Designing a nanobody against the UPF0102 protein E2O90_08410

The target is E2O90_08410, a UPF0102 family protein from Alphaproteobacteria. Its site consists mainly of strands and loops, where hydrophobic side chains and accessible backbone lie among charged residues, most of them basic.

Target sequence: MTGRGTHGDRRRQARGRGRRAEALAALFLVCKGYRIVERSFRTRGGEIDIVALRGKTLAMVEVKYRARKADAAWSITPAQRRRIALCARGFIAAHPRFAGHYIRFDAVLMAPWRPPTHLRDAWRC

Starting nanobody: QVQLVESVGGLVQPGDSLRLSCAASGPNFDDIIMAWFRQVPGKEREFVSHIRPGGFVLYADSVEGRFTISRDSAKRTVYLQMNTLAPEDTAAYYCAADDYGEEYARDDEEYDSWGQGTLVTVSS

A model of the two together, with the target as the first chain:
Amino acid sequence: MTGRGTHGDRRRQARGRGRRAEALAALFLVCKGYRIVERSFRTRGGEIDIVALRGKTLAMVEVKYRARKADAAWSITPAQRRRIALCARGFIAAHPRFAGHYIRFDAVLMAPWRPPTHLRDAWRC
Amino acid sequence: QVQLVESVGGLVQPGDSLRLSCAASGPNFDDIIMAWFRQVPGKEREFVSHIRPGGFVLYADSVEGRFTISRDSAKRTVYLQMNTLAPEDTAAYYCAADDYGEEYARDDEEYDSWGQGTLVTVSS
Repeated sequence: MTGRGTHGDRRRQARGRGRRAEALAALFLVCKGYRIVERSFRTRGGEIDIVALRGKTLAMVEVKYRARKADAAWSITPAQRRRIALCARGFIAAHPRFAGHYIRFDAVLMAPWRPPTHLRDAWRC
Repeated sequence: QVQLVESVGGLVQPGDSLRLSCAASGPNFDDIIMAWFRQVPGKEREFVSHIRPGGFVLYADSVEGRFTISRDSAKRTVYLQMNTLAPEDTAAYYCAADDYGEEYARDDEEYDSWGQGTLVTVSS
């Protein structure tokens, strides 16, 4: 019984950390001169954590949070990349004003022991 | 600047594995981005993999699932474990390093230190 409650509490804590990390990532991007166009944009096939604009570049940003230093290498999986790309197509279809913009796929890497890292052009579709 | 020395490559059969290493000299090994690129003669150099401080990794689509990049800070060395090698993996492999934090990791022009390259040949 306690194991189920403990497991459910860990999931809620993980979601809470993810939401806070996304909010901090958005603030970090604003401080770098980006305007946040959308957060948590969802379609049937996926979700984009942050859509950010600077100049003619529309950045589709994945926020990655690493809770512990000791864990193995971390990355953005091919499945996540495909879902984000599909979702980005949906975003452009829903916002034709951006049809002429350059689309870039970025990551913001978050960890409690270091400043955020903005990796531009982290993958291509 | 960081000086980079790659291990000797090799001639292997399809399906074989090979591990490349790249020893780095210079300060601040733990704060640099390390990467692997490869080049077939007559073609442009292409991105293979990178590893950042803190352990975030990227792979080219063509190698993901087969290649693994890792870092050993005590030995000041980055590794590329190449499994399930195919003739298409035949190339000169280059180790690269960059000490800037927010870079275009896939672009070879963003790296300021390079190894001499090592040849990996996968027979057909």

Numbering is sequential along each chain and follows no antibody scheme. Every structure described here, and every gain, loss or tie, is a computational estimate rather than a measurement.

At the start, the binder's CDR2 hydrogen-bonds to the backbone of target W74 and sets F56 against target W74, S75, I76, L109 and L119. CDR3 lies along target H118 to A122, while framework D61 and E64 form salt bridges with target R81. Each mutant is made from the running best and compared with it. Residues are the binder's unless marked as the target's.

1. E102D ranks better than the start and becomes the running best. In CDR3, glutamate only rests against target H118. Aspartate also touches target T117, hydrogen-bonds to the H118 backbone and forms a salt bridge with target K32. The shorter side chain apparently places the same charge more usefully.

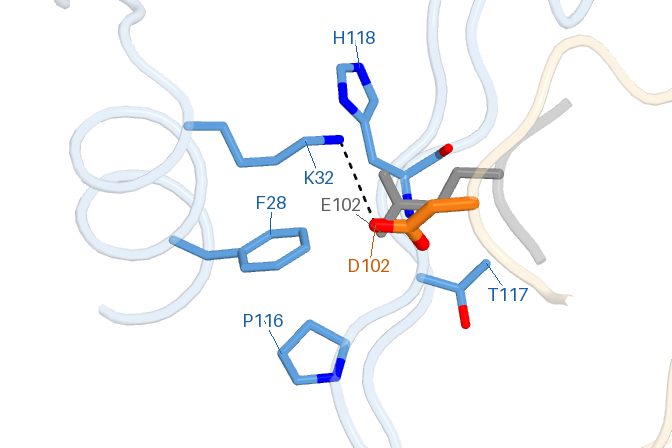
E102D near target K32, T117 and H118, with the old side chain gray, the new one orange and target residues blue. In every panel, a dashed line is a polar contact in that particular model; the discussion ignores those that don't recur across predictions.

2. R52Y/L58E is a far poorer predicted binder. These CDR2 positions previously touched target L119 and A122, respectively, but the mutant cannot be placed reliably. A carboxylate beside a nonpolar alanine may be costly, though neither substitution is tested alone.

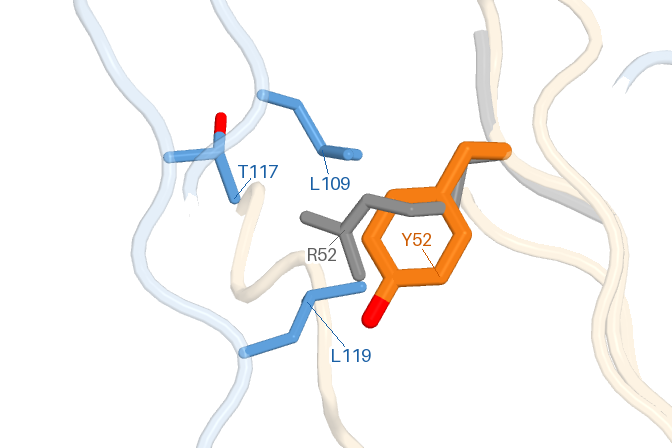
R52Y laid onto the earlier design's pose, near target L109, T117 and L119.

3. L58D/D102F ranks far worse. With no dependable model of the complex, the cause is uncertain. Charge replaces the leucine beside target A122, and phenylalanine cannot keep the salt bridge to target K32, so either could contribute.

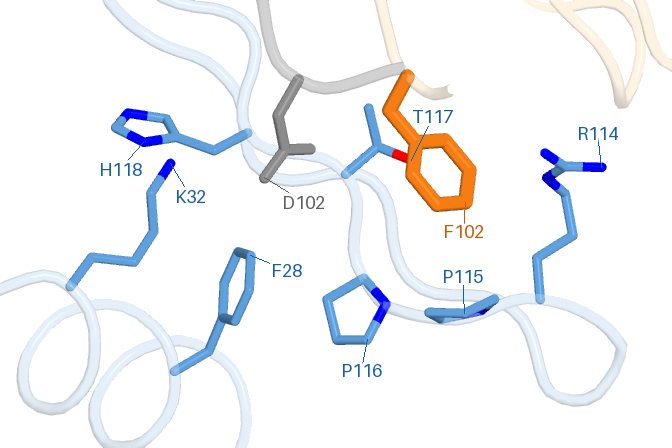
D102F laid onto the earlier design's pose, near target F28, K32 and H118.

4. R52H/G54S/E103I is expected to enhance affinity greatly and is carried forward. Position 52 moves from target L119 to L109 and T117, hydrogen-bonding to the latter. S54 keeps the backbone bond to target W74 but loses that to R66. In CDR3, position 103 trades a salt bridge with target R120 for backbone pairing with target H118 and R120. G101 and A105 join this pairing, and D102 exchanges its target H118 contacts for a salt bridge to R120. The strand-like pairing plausibly helps, but no single substitution can be credited.

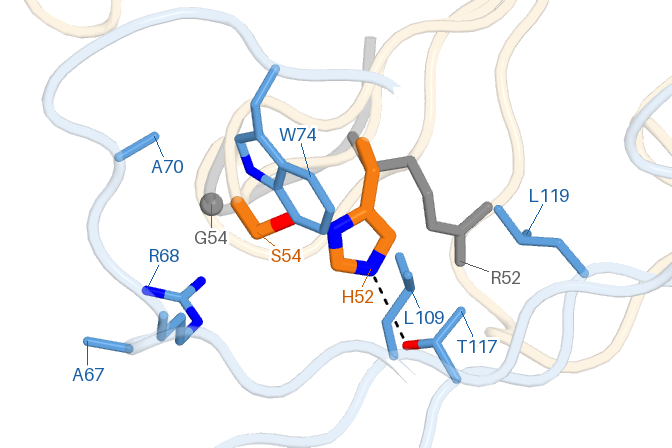
G54S and R52H with target A70, W74, L109, T117 and L119.

5. F56L/I103L is a better predicted binder and becomes the running best. L56 still meets target W74, S75 and L109, giving up I76, A107 and L119, while L103 preserves the backbone pairing. H52 regains target L119 but loses its bond to T117, and D102 replaces G101 in bonding to target H118. These exchanges do not clearly explain the gain.

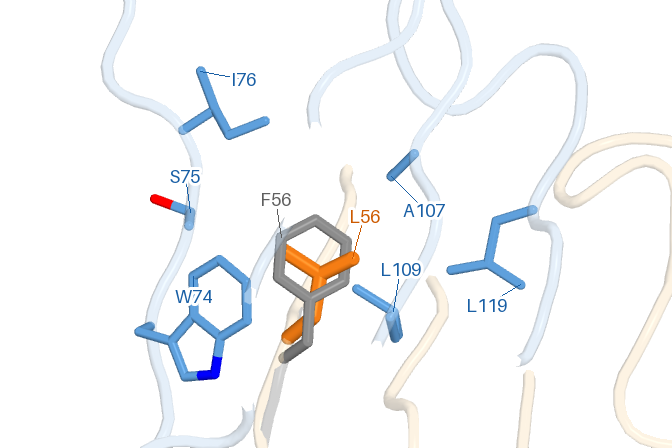
F56L among target W74, S75, I76, A107, L109 and L119.

6. V57L ranks far worse. Either residue at this CDR2 position touches target A73 and pairs with the W74 backbone. However, L56 loses target S75 and D102 loses target H118, suggesting that the longer side chain disturbs the fit indirectly.

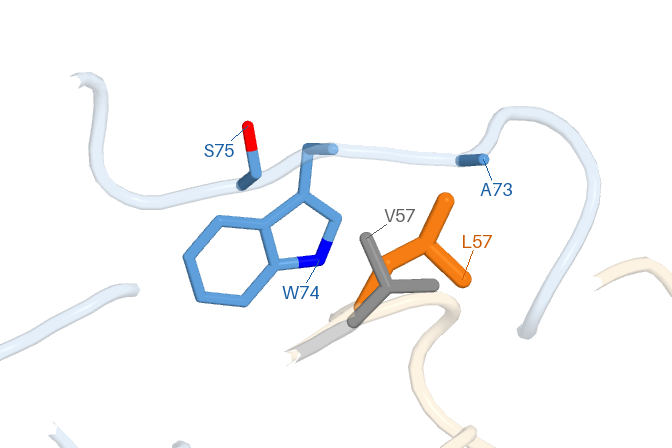
V57L beside target A73, W74 and S75.

7. L56I/G101R is expected to reduce affinity. Position 56 swaps target S75 for I76. In CDR3, where glycine made only glancing contact, R101 meets target P115 and bonds to the H118 backbone, but also approaches target R114. Like charges could repel there, although this mutant cannot separate the two substitutions.

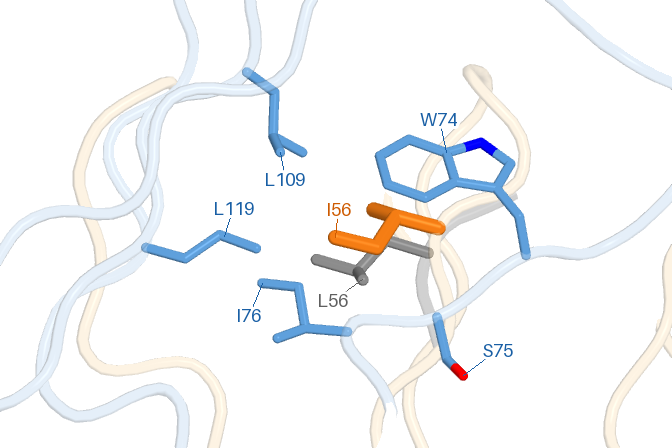
L56I with target W74, S75, I76 and L109.

8. Y104P is a much poorer predicted binder. The CDR3 tyrosine lies against target R104 and R120 and hydrogen-bonds to the former, whereas proline keeps only the R120 contact. An aromatic ring probably suits these arginines, and proline may also strain the paired backbone.

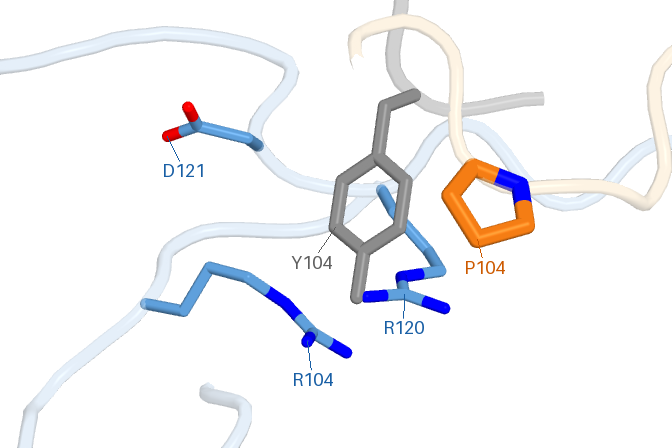
Y104P with target R104, R120 and D121.

9. L56Y ranks far worse. The binder shifts, and position 56 keeps target W74 while losing S75 and L109. H52, D102 and Y104 shed contacts too. The bulky ring with its polar hydroxyl seems ill suited to this largely nonpolar patch.

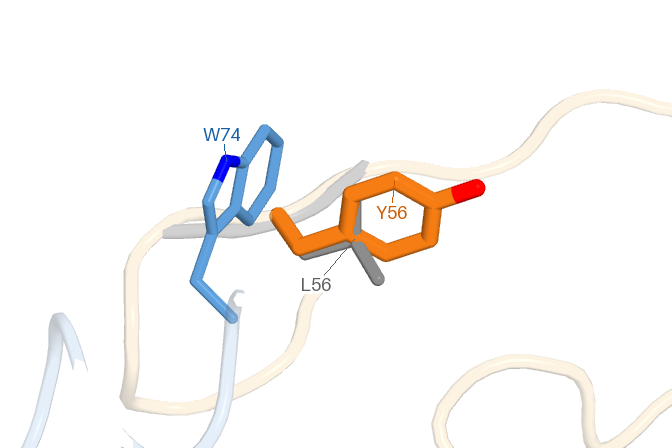
L56Y beside target W74, with the old binder laid onto the new pose.

10. L56I alone is expected to reduce affinity sharply. Isoleucine gains target I76 and L119 but loses S75, while Y104 and R106 loosen their hold on target R104 and D121, respectively. Branching next to the backbone may fit poorly here. The milder decline in mutant 7 suggests that G101R partly compensated.

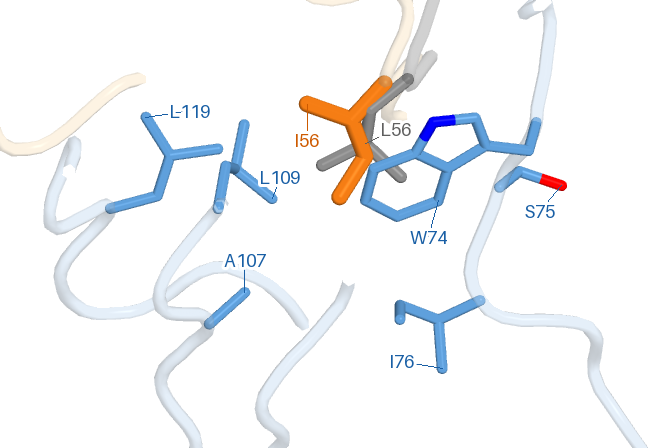
L56I among target W74, S75, I76, L109 and L119.

11. D31T/A105G ranks far worse. Beforehand, D31 in CDR1 forms a salt bridge with target R114, and A105 in CDR3 grazes target R120. No trustworthy arrangement emerges for the mutant, so lost charge pairing and added flexibility remain only possible causes.

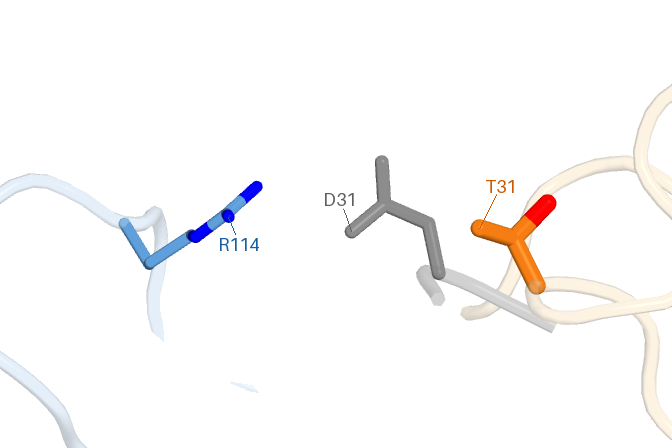
D31T beside target R114.

12. S54A ranks about the same, and the running best keeps serine. The backbone bond to target W74 survives, while other contacts come and go. The serine hydroxyl therefore appears dispensable.

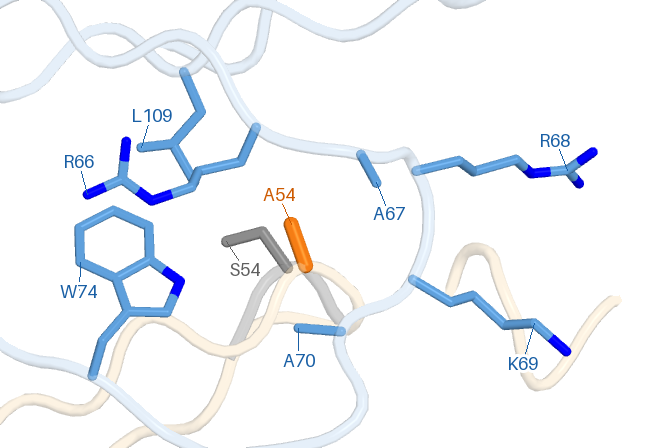
S54A near target R66, A70, W74 and L109.

13. L56W/L103S is a far poorer predicted binder. Tryptophan reaches beyond leucine's contacts to target residues including K64, I76 and A122, but the binder shifts and position 103 loses its backbone pairing with target H118 and R120. Broader contact in CDR2 apparently cannot offset a loosened CDR3.

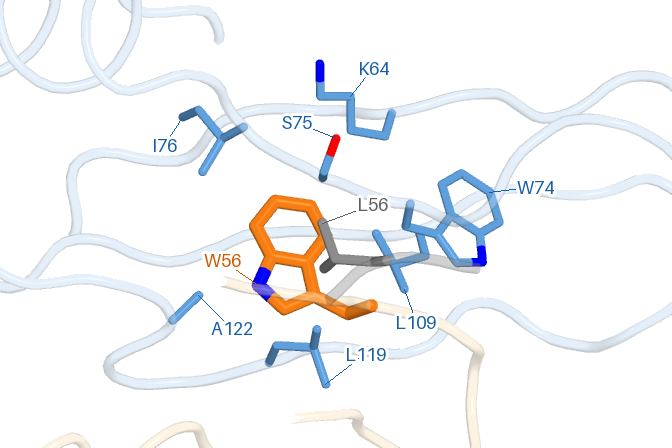
L56W among target K64, W74, I76, L109, L119 and A122.

14. S54D/L103G is expected to reduce affinity greatly. D54 adds a salt bridge with target R114 and a backbone bond to target R66, and G103 retains the pairing, so the local contacts do not explain the drop. Glycine's flexibility may matter, as may D107 approaching the like-charged target D121 and Y104 losing its packing against target R104.

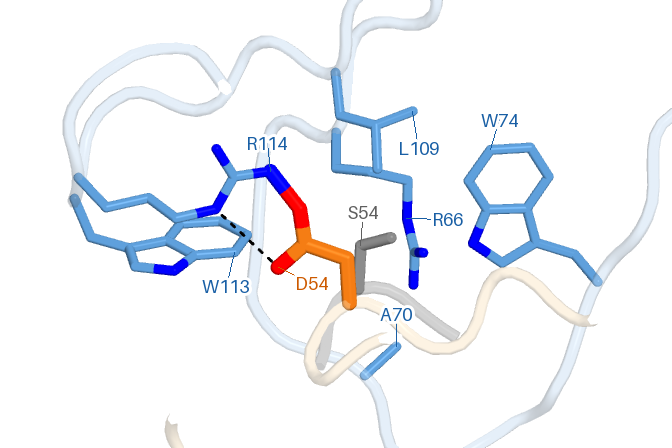
S54D near target R66, W74 and R114.

15. A105V ranks better and becomes the running best. Alanine scarcely reached target R120, whereas valine pairs with that residue's backbone and nestles against target L119 and A122. P53 and G101 gain backbone bonds to target A70 and H118, respectively, although D102 leaves H118. A somewhat larger nonpolar group probably fills space and steadies the extended loop.

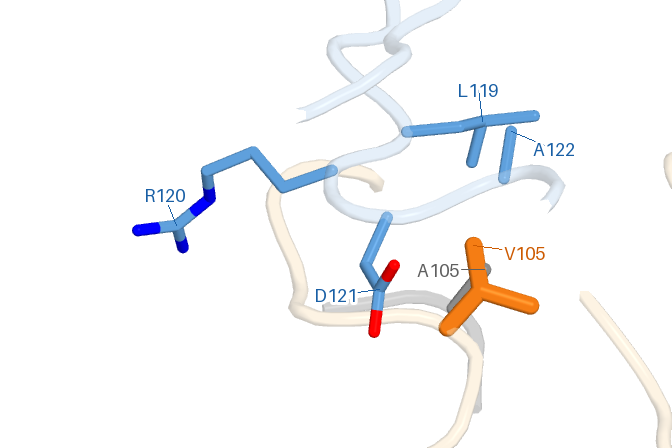
A105V with target L119, R120, D121 and A122.

16. L58V is a poorer predicted binder. Leucine sits against target A122, which valine hardly reaches. Side-chain length seems to matter here as well as nonpolar character.

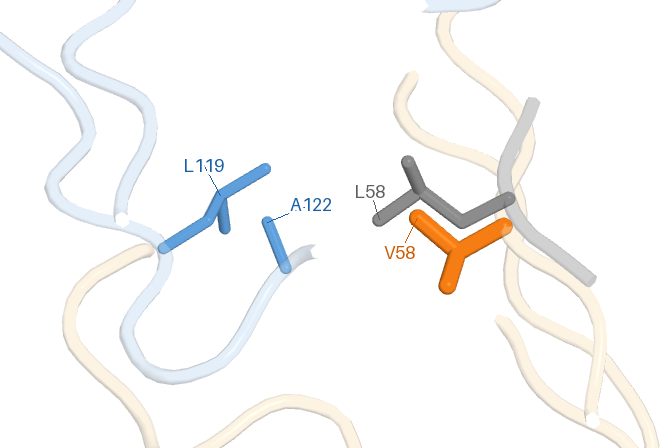
L58V beside target L119 and A122.

17. G55N/D102Q/L103N ranks far worse. In CDR2, N55 adds hydrogen bonds to the backbone of target A70 and D71. Q102, however, replaces the salt bridges to target K32 and R120 with hydrogen bonds, and N103 loses the pairing with target H118. CDR1 also loses contacts with target R68 and K69. Weaker charge and backbone pairing are plausible causes, though the substitutions are not separated.

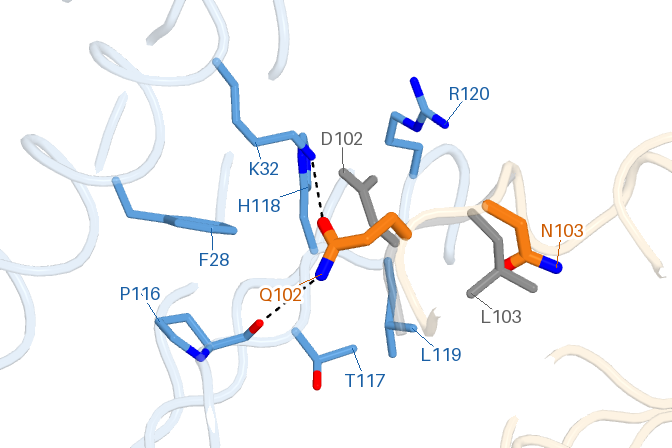
D102Q and L103N with target K32, P116, H118 and R120.

The overall best is mutant 15, which carries R52H/G54S/F56L/E102D/E103L/A105V relative to the start. It is a far better predicted binder than the starting nanobody, and its interface is modelled with confidence.

Final sequence: QVQLVESVGGLVQPGDSLRLSCAASGPNFDDIIMAWFRQVPGKEREFVSHIHPSGLVLYADSVEGRFTISRDSAKRTVYLQMNTLAPEDTAAYYCAADDYGDLYVRDDEEYDSWGQGTLVTVSS

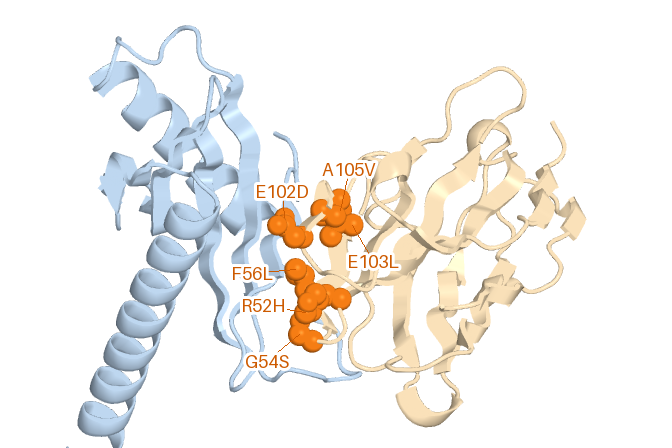
The whole final complex, with the target pale blue, the binder pale orange and side chains that differ from the start as orange spheres.

The predictions favor a binder anchored along two stretches of backbone: CDR2 positions 54, 55 and 57 against target W74, and CDR3 positions 101, 103 and 105 against target H118 and R120. They favor closely fitted aliphatic side chains around these anchors, namely leucine at 56, 58 and 103 and valine at 57 and 105, with serine or alanine at 54. H52 meets target L109 and T117, though it arrived together with other substitutions. The target's basic residues are matched by aspartate at 102 for K32 and R120, tyrosine at 104 for R104, and the CDR1 aspartates for R68, K69 and R114.

The predictions disfavor isoleucine or tyrosine at 56, leucine at 57, valine at 58 and proline at 104. Evidence from combined substitutions also cautions against tryptophan at 56, acids at 58, glycine or small polar residues at 103, and removing the charge at 31 or 102. Extra contacts alone do not ensure higher predicted affinity, so each side chain should be judged by how well both loops stay seated.